The starting design was a 64-residue minibinder that laid its first strand along tRNA pseudouridine synthase B from the Bacteroidota/Chlorobiota group, with its first helix and neighbouring strands adding contacts. None of these binders was made or assayed; all structures and binding effects are predictions.

Target: MDESYSDVIILADKPKEWSSNGVLNVLKKKLGIKKAGHSGTLDPMATGLLVICTGKMTKKISGFIDYNKEYEGIIKIGAKTESFDTETEEYDLTDASHVTDEDVEAVRKKFLGEIMQIPPMHSALKHKGKPLYKLARKGKEIDREPRKVTVSEFELKRVNENELAFRILCSKGTYIRSIANDIGAELGVGGYLKELRRTSVGEFSLGEMDMEINDIRFRVLPSE

Starting binder: MRELAYEVIGKNPKYDVAKVYIIDVFRIKDEDDTFYLFVFEYKGKRVKLVYSEKKKKVIAREVE

Predicted starting complex, target first:
């Protein structure tokens, strides 16, 4: 039994369309790890940093709850989706050619600092692609309380008529999908999260990955 | 898995899932079981639930 991976932290770069569980299972199996866990699930559409703890290090996972996260990606404007990302089809296509760089900068400033966020209702529970709150909104208000999150760094730049590139450093519990939707609403043209890559979780960052198994690149943090 | 978190949380009539704000979901795979830690806020308090996949039930709860 190789003990090199028994009680370590592994920083993995999750490939697109892999589940976080899939990455964990492959590394666990191929490295002979008996017990392992991960912090901060990444959806299949997302790429980037998945922090994996093995053995005794799994006790540290709950300590990561309060860490800030850094992301980069693309917001598509001029259309909406029910999932606020690429999981569901576009609707409400709107011409965005009138949106200026000044409009984008003004919106960026509105989402910097402390902001209020209502989490998206999970639409994937059933199958039609419509979120549950959307199906129930006729004749009933959904009483959901917003939560304060902090956006400490936010870069937002238009890269073509319908795409805004972003980098964001934000507090725990921030839903980037909701920010993408809200930016599109503020611009008056709709928007959703097209690409997402997590680049850091607290002190942990992607950095150079010197190992690879089944297209999963990773590195093992030194003990102490 | 946020889908599983909402399903598990919603089985307890104490929680209205429309008022649940999921902070994070953690997964720990051991040789015999998979455990999920669901961390959410509800009515101004942080709740942590530990769910056993094998037993299909919440085995621990902490409210802050």
């Amino acid at each position: 039994m190789d003990e090199s991976y028994s009680d370590v932290i592994i920083l993995a770069d999750k490939p697109k369309e892999w589940s976080s569980n899939g990455v964990l299972n492959v590394l666990k199996k191929k490295l002979g790890i008996k017990k392992a866990g991960h912090s901060g699930t990444l959806d299949p559409m997302a790429t980037g940093l998945l922090v994996i703890c093995t053995g005794k290090m799994t006790k540290k996972i709950s300590g990561f709850i309060d860490y800030n996260k850094e992301y980069e990606g693309i917001i598509k404007i001029g259309a909406k989706t029910e999932s606020f990302d690429t999981e569901t089809e576009e609707y409400d296509l709107t011409d965005a050619s009138h949106v200026t760089d000044e409009d984008v900068e003004a919106v960026r400033k509105k989402f910097l600092g402390e902001i209020m966020q209502i989490p998206p209702m999970h639409s994937a529970l059933k199958h039609k692609g419509k979120p549950l709150y959307k199906l129930a909104r006729k004749g009933k208000e959904i009483d959901r309380e917003p939560r304060k999150v902090t956006v400490s760094e936010f870069e937002l730049k238009r890269v073509n008529e319908n795409e805004l590139a972003f980098r964001i450093l934000c507090s725990k519990g921030t839903y980037i999908r909701s920010i993408a939707n809200d930016i599109g609403a503020e611009l008056g043209v709709g928007g959703y999260l097209k690409e997402l890559r997590r680049t850091s979780v607290g002190e942990f960052s992607l950095g150079e990955m010197d190992m690879e198994i089944n297209d999963i690149r990773f590195r093992v943090l030194p003990s102490e | 898995m946020r889908e599983l978190a909402y399903e598990v949380i919603g089985k307890n009539p104490k929680y209205d899932v429309a008022k649940v704000y999921i902070i994070d979901v953690f997964r720990i795979k051991d040789e015999d079981d998979t455990f999920y830690l669901f961390v959410f806020e509800y009515k101004g308090k942080r709740v942590k639930l530990v769910y056993s996949e094998k037993k299909k039930k919440v085995i621990a709860r902490e409210v802050e």

At one end of that strand, binder Tyr21 sat among target Pro119, Arg147 and Tyr175. In the middle, binder Phe26 rested against target Ile61 and Ile65. Farther along, binder Arg27 and Lys29 paired backbones with target His38 and Ala36.

## Y21S

Binder Tyr21, changed here to serine, had touched target Pro119, Arg147, Gly173 and Tyr175 and hydrogen-bonded to Gln117 and the Gly173 backbone. The modelled interaction became much weaker, and the change was dropped. The mutant could not be placed reliably on the target; presumably serine was too short to replace the ring and its hydroxyl.

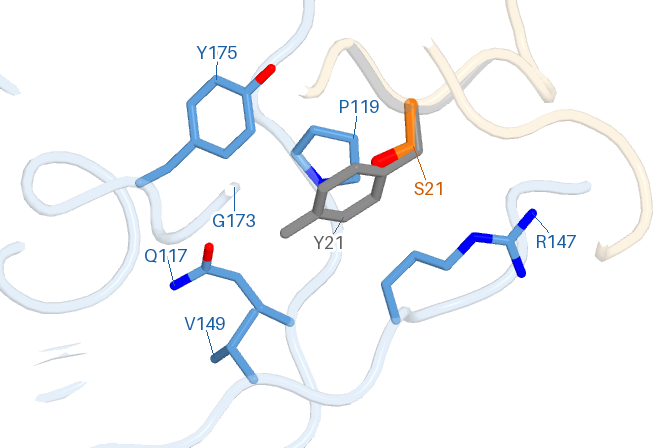
Y21S laid onto the earlier pose, with the old side chain gray, the new one orange and target residues, including Gln117, Pro119 and Tyr175, blue. Throughout, dashed lines are the polar contacts of just the one model drawn; the discussion ignores those that don't recur across predictions.

## E31Y

Tyrosine replaced binder Glu31, a loop residue lying against target Lys34. This greatly weakened the modelled interaction, so the starting design stayed. No dependable pose emerged to explain it, though losing a negative charge beside a lysine may have mattered.

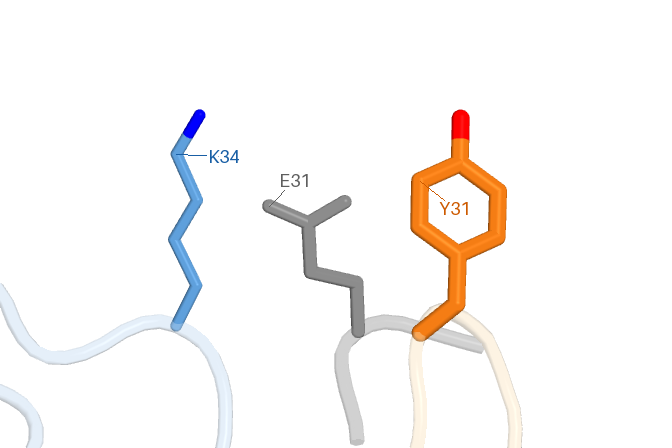
E31Y laid onto the earlier pose, beside target Lys34.

## F26G

This change removed the ring of binder Phe26, which had lain against target Ser39, Ile61 and Ile65. The modelled interaction got much stronger, making this the best design so far. Gly26 only grazed target His38, Ser39 and Thr41, but binder Asp24 now hydrogen-bonded to the backbone of target Gly40 and touched Ile65, while binder Val25 reached target Thr41. The ring had probably held the strand away from the surface.

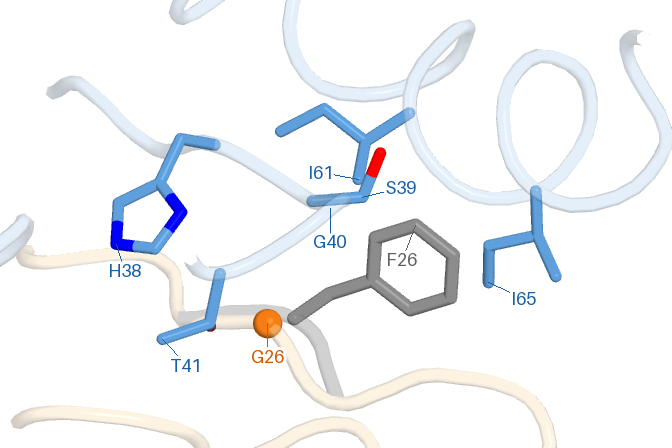
F26G with target His38, Ser39, Gly40, Thr41, Ile61 and Ile65.

## I22K

Binder Ile22, whose backbone hydrogen-bonded to target Tyr175, became lysine. The result was a far weaker modelled interaction, and isoleucine was retained. With no trustworthy pose the cause was uncertain, but this strand position may tolerate charge poorly.

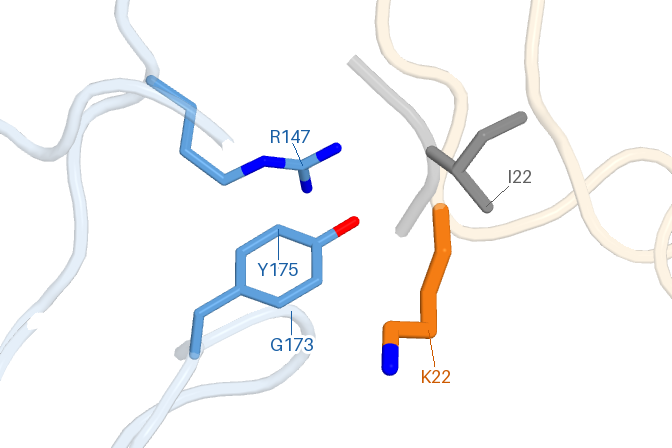
I22K near target Arg147, Gly173 and Tyr175.

## K11N

In the binder's first helix, Lys11 had no consistent target contact and was changed to asparagine. The modelled interaction stayed about the same, and the change was not kept. Asn11 likewise found no steady partner, and a new salt bridge from binder Asp30 to target Lys35 brought no evident benefit.

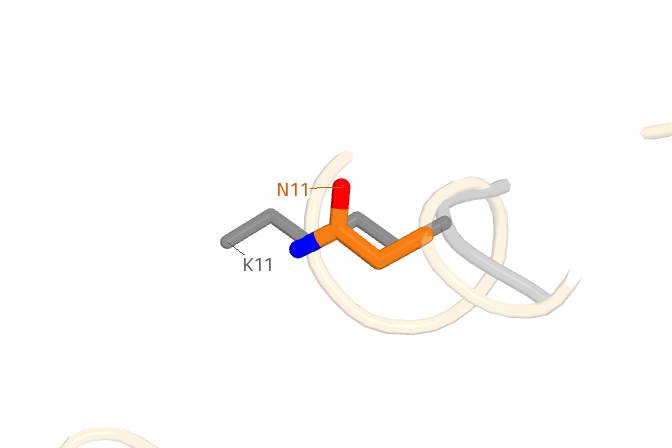
K11N, with no target residue near enough to draw.

## R27M

Methionine replaced binder Arg27, which in the best design so far touched target Asn21, Leu24 and His38 and hydrogen-bonded to Asn21 and His38. The modelled interaction strengthened, and R27M was carried forward with F26G. Met27 kept the backbone pairing with target His38 and lay against Asn21 and Leu24. Binder Met1 also reached target Asn21, while binder Lys29 left target Leu24. Arginine's side-chain hydrogen bonds were apparently dispensable, perhaps because they did not repay the cost of partly burying a charge.

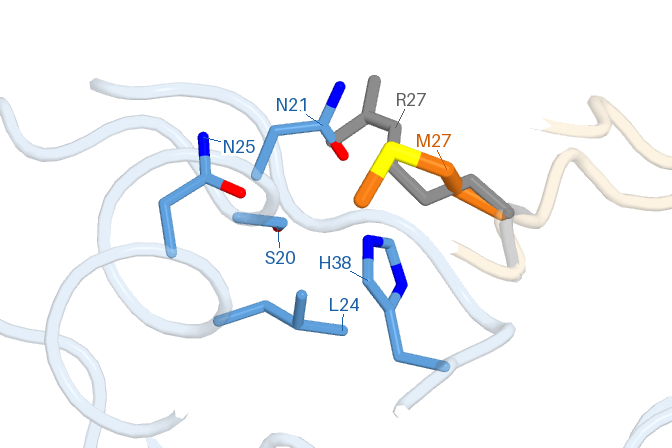
R27M among target Asn21, Leu24, Asn25 and His38.

## E41Q

On the binder's second strand, Glu41 formed a salt bridge with target Arg147. Changing it to glutamine left the modelled interaction essentially unchanged, so glutamate stayed. Gln41 hydrogen-bonded to the same arginine, and the backbone of binder Lys43 bonded to target Glu145, which may have offset the lost charge pairing.

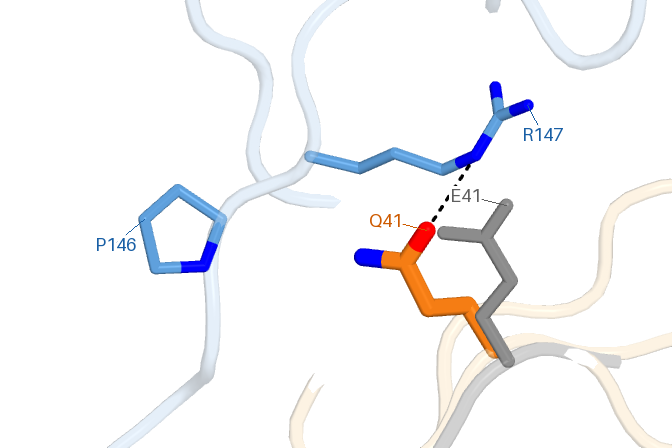
E41Q beside target Pro146 and Arg147.

## I23L

Binder Ile23, in contact with target Arg147, Lys172 and Gly173, became leucine. This made little difference to the modelled interaction and was not adopted. Leu23 merely brushed target Gly173, but binder Val25 gained a backbone pairing with target Gly40 and binder Met27 touched target His38, plausibly an even trade.

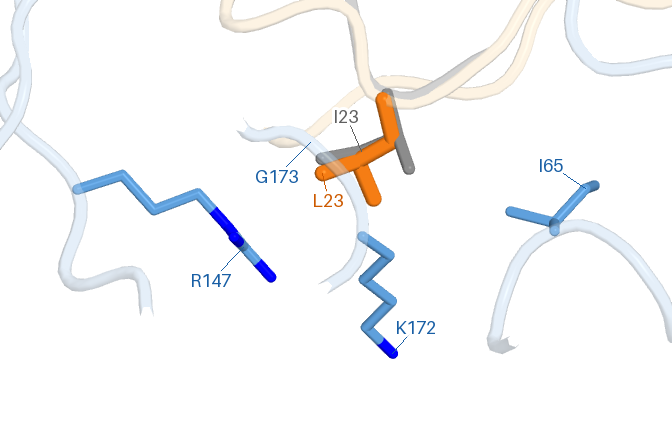
I23L with target Ile65, Arg147, Lys172 and Gly173.

## K29W

Tryptophan took the place of binder Lys29, which hydrogen-bonded to target Asn25, touched Lys28 and paired backbones with Ala36. The modelled interaction got weaker, and lysine remained. Trp29 preserved the contacts with target Lys28 and Ala36 but not the bond to Asn25. Binder Asp24 and Glu31 also lost contact with target Ser39 and Lys34, respectively. These losses seemingly outweighed gains elsewhere, including a salt bridge from binder Asp30 to target Lys35.

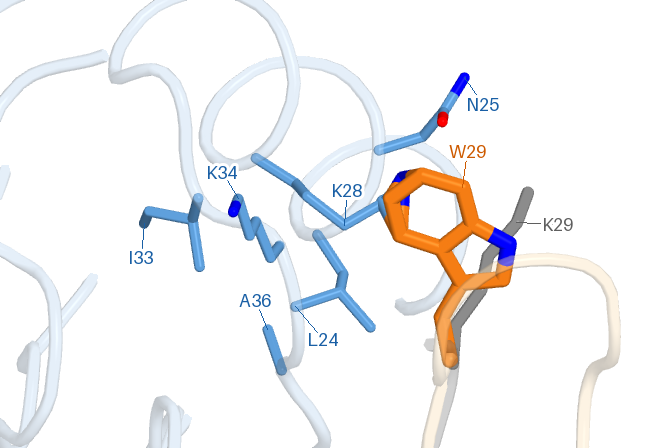
K29W near target Asn25, Lys28, Lys34 and Ala36.

## G26Y

Binder Gly26, in glancing contact with target His38, Ser39 and Thr41, was changed to tyrosine. The modelled interaction weakened sharply, and glycine was kept. Tyr26 leaned on target Ile61, Ser62 and Ile65, while binder Asp24 lost target Ser39. As with phenylalanine, a ring here made reasonable-looking contacts but probably kept the strand from settling.

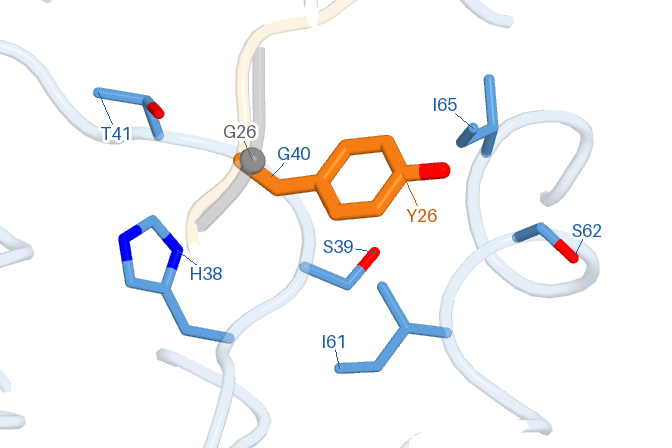
G26Y with target Ser39, Ile61, Ser62 and Ile65.

## I22E

This mutant put glutamate at binder Ile22, whose contact was a backbone hydrogen bond to target Tyr175. Its modelled interaction was much weaker, and it was discarded. Glu22 scarcely reached target Arg147 and Tyr175, and binder Tyr21 lost its hydrogen bonds to target Gln117 and Gly173. Binder Arg2 traded its bond to target Tyr175 for a salt bridge with Asp43. Since both charges had fared badly, a hydrophobic side chain here likely helped position the strand.

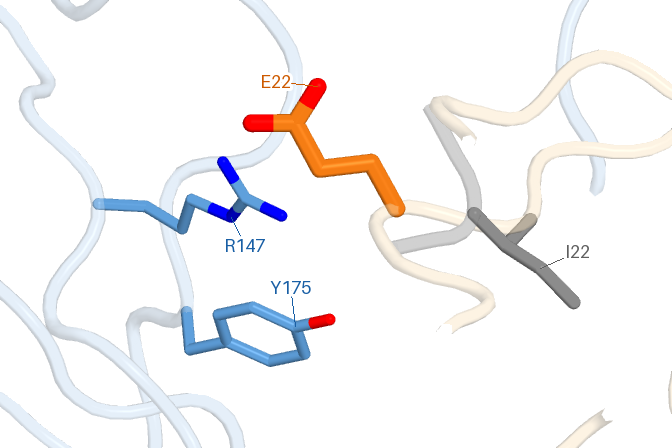
I22E beside target Arg147 and Tyr175.

## Y21E

Binder Tyr21, still hydrogen-bonded to target Gln117 and Gly173, became glutamate. A much weaker modelled interaction followed, so tyrosine stayed. Glu21 touched target Pro119, Arg147 and Tyr175, hydrogen-bonded to Tyr175 and formed a salt bridge with Arg144. The original hydrogen bonds were gone, however, and binder Arg2, Tyr6 and Ile23 lost contacts too. A charge pair apparently could not substitute for the ring's fit.

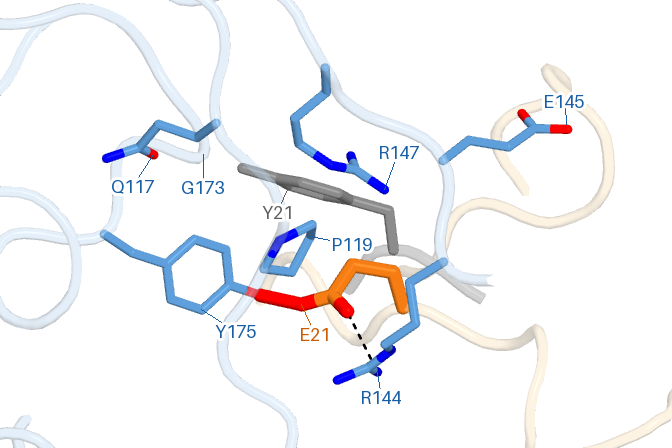
Y21E among target Gln117, Pro119, Arg144, Arg147 and Tyr175.

## Y21H

Histidine replaced binder Tyr21 in its niche among target Gln117, Pro119, Arg147, Gly173 and Tyr175. The modelled interaction weakened, and the change was dropped. His21 touched only target Pro119 and Arg147, without tyrosine's hydrogen bonds. The loss was milder than with serine or glutamate, suggesting that both an aromatic ring and the hydroxyl's reach mattered.

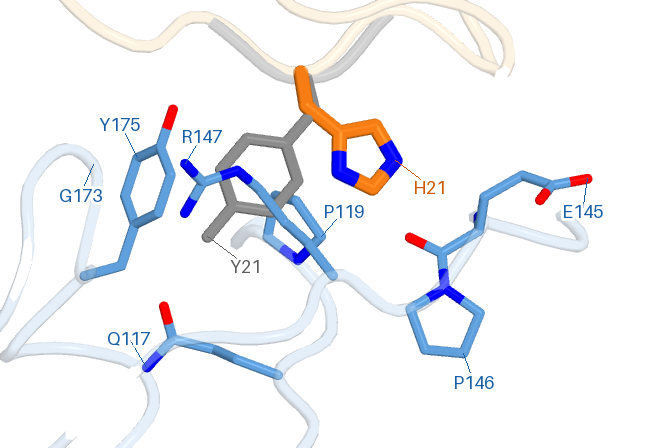
Y21H with target Gln117, Pro119, Arg147, Gly173 and Tyr175.

## K19Q

Binder Lys19, a loop residue resting on target Asp143, was changed to glutamine. The modelled interaction held roughly level, and lysine was retained. Gln19 hydrogen-bonded to the backbones of target Asp143 and Glu145, so either polar side chain seemed to serve.

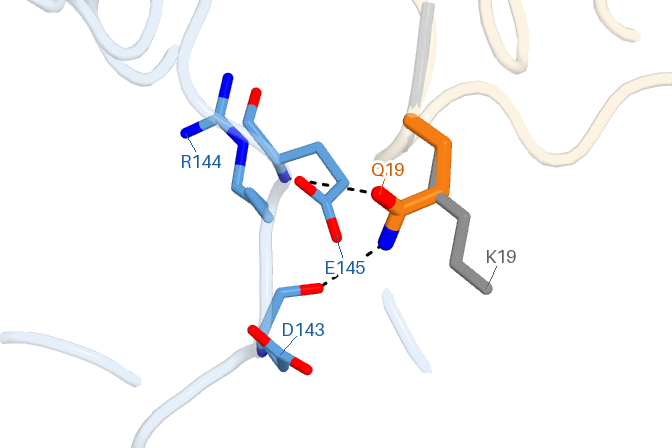
K19Q alongside target Asp143, Arg144 and Glu145.

## M27I

Isoleucine replaced binder Met27, which lay against target Asn21 and Leu24. There was no appreciable shift in the modelled interaction, and methionine stayed. Ile27 kept the backbone pairing with target His38 and packed against that residue instead, while binder Lys29 picked up target Asn21 and Leu24. The site appeared to accept either hydrophobic shape.

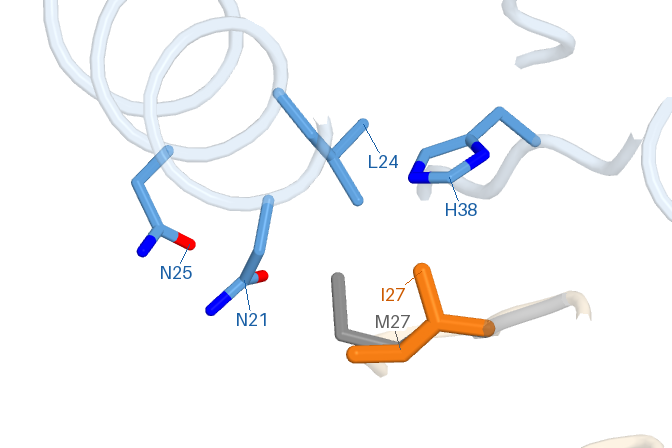
M27I among target Asn21, Leu24, Asn25 and His38.

## I22L

Binder Ile22, bonded through its backbone to target Tyr175, became leucine. The modelled interaction was about as strong as before, and the change was not kept. Leu22 preserved that bond, although contacts of binder Arg2, Ile23 and Asp24 shifted or lapsed. This fitted a need for hydrophobic character more than for an exact shape.

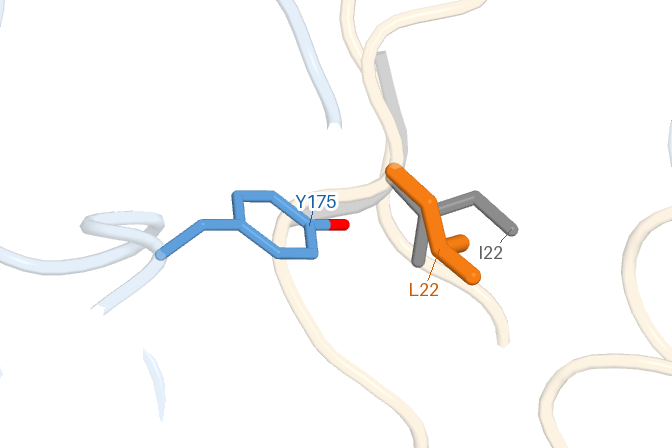
I22L beside target Tyr175.

## R2M

In the binder's first helix, Arg2 touched target His122 and hydrogen-bonded to Tyr175. With methionine there, the modelled interaction hardly moved, so arginine remained. Met2 lay against both target residues, suggesting that packing could stand in for the hydrogen bond.

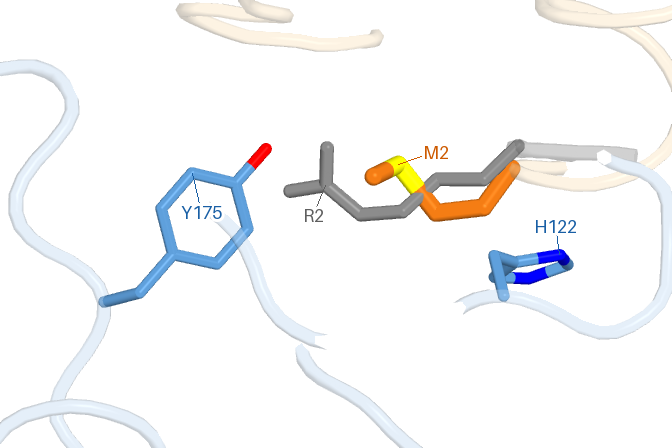
R2M with target His122 and Tyr175.

## What the target wants

The best design overall was F26G+R27M, with a confidently predicted interface and a much stronger modelled interaction than the start.

Final binder: MRELAYEVIGKNPKYDVAKVYIIDVGMIKDEDDTFYLFVFEYKGKRVKLVYSEKKKKVIAREVE

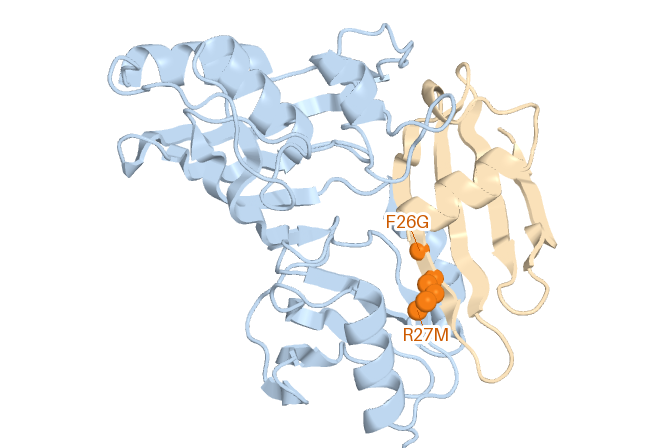
The whole final complex, with the target pale blue, the binder pale orange and the changes F26G+R27M as orange spheres.

The predictions favored a binder strand lying close to the target, with the backbones of binder residues 22, 25, 27 and 29 hydrogen-bonded to target Tyr175, Thr41, His38 and Ala36, respectively. Among the residues tried, they favored tyrosine at binder position 21, reaching target Gln117 and Gly173, and isoleucine or leucine at 22. Farther along the binder, they preferred glycine at 26, methionine or isoleucine over arginine at 27, and lysine over tryptophan at 29.

Binder positions 2, 11, 19, 23 and 41 each tolerated the one substitute tried. The changes to avoid, by these predictions, were replacing Tyr21, putting a charge at 22, placing an aromatic ring at 26, and exchanging Glu31 for tyrosine.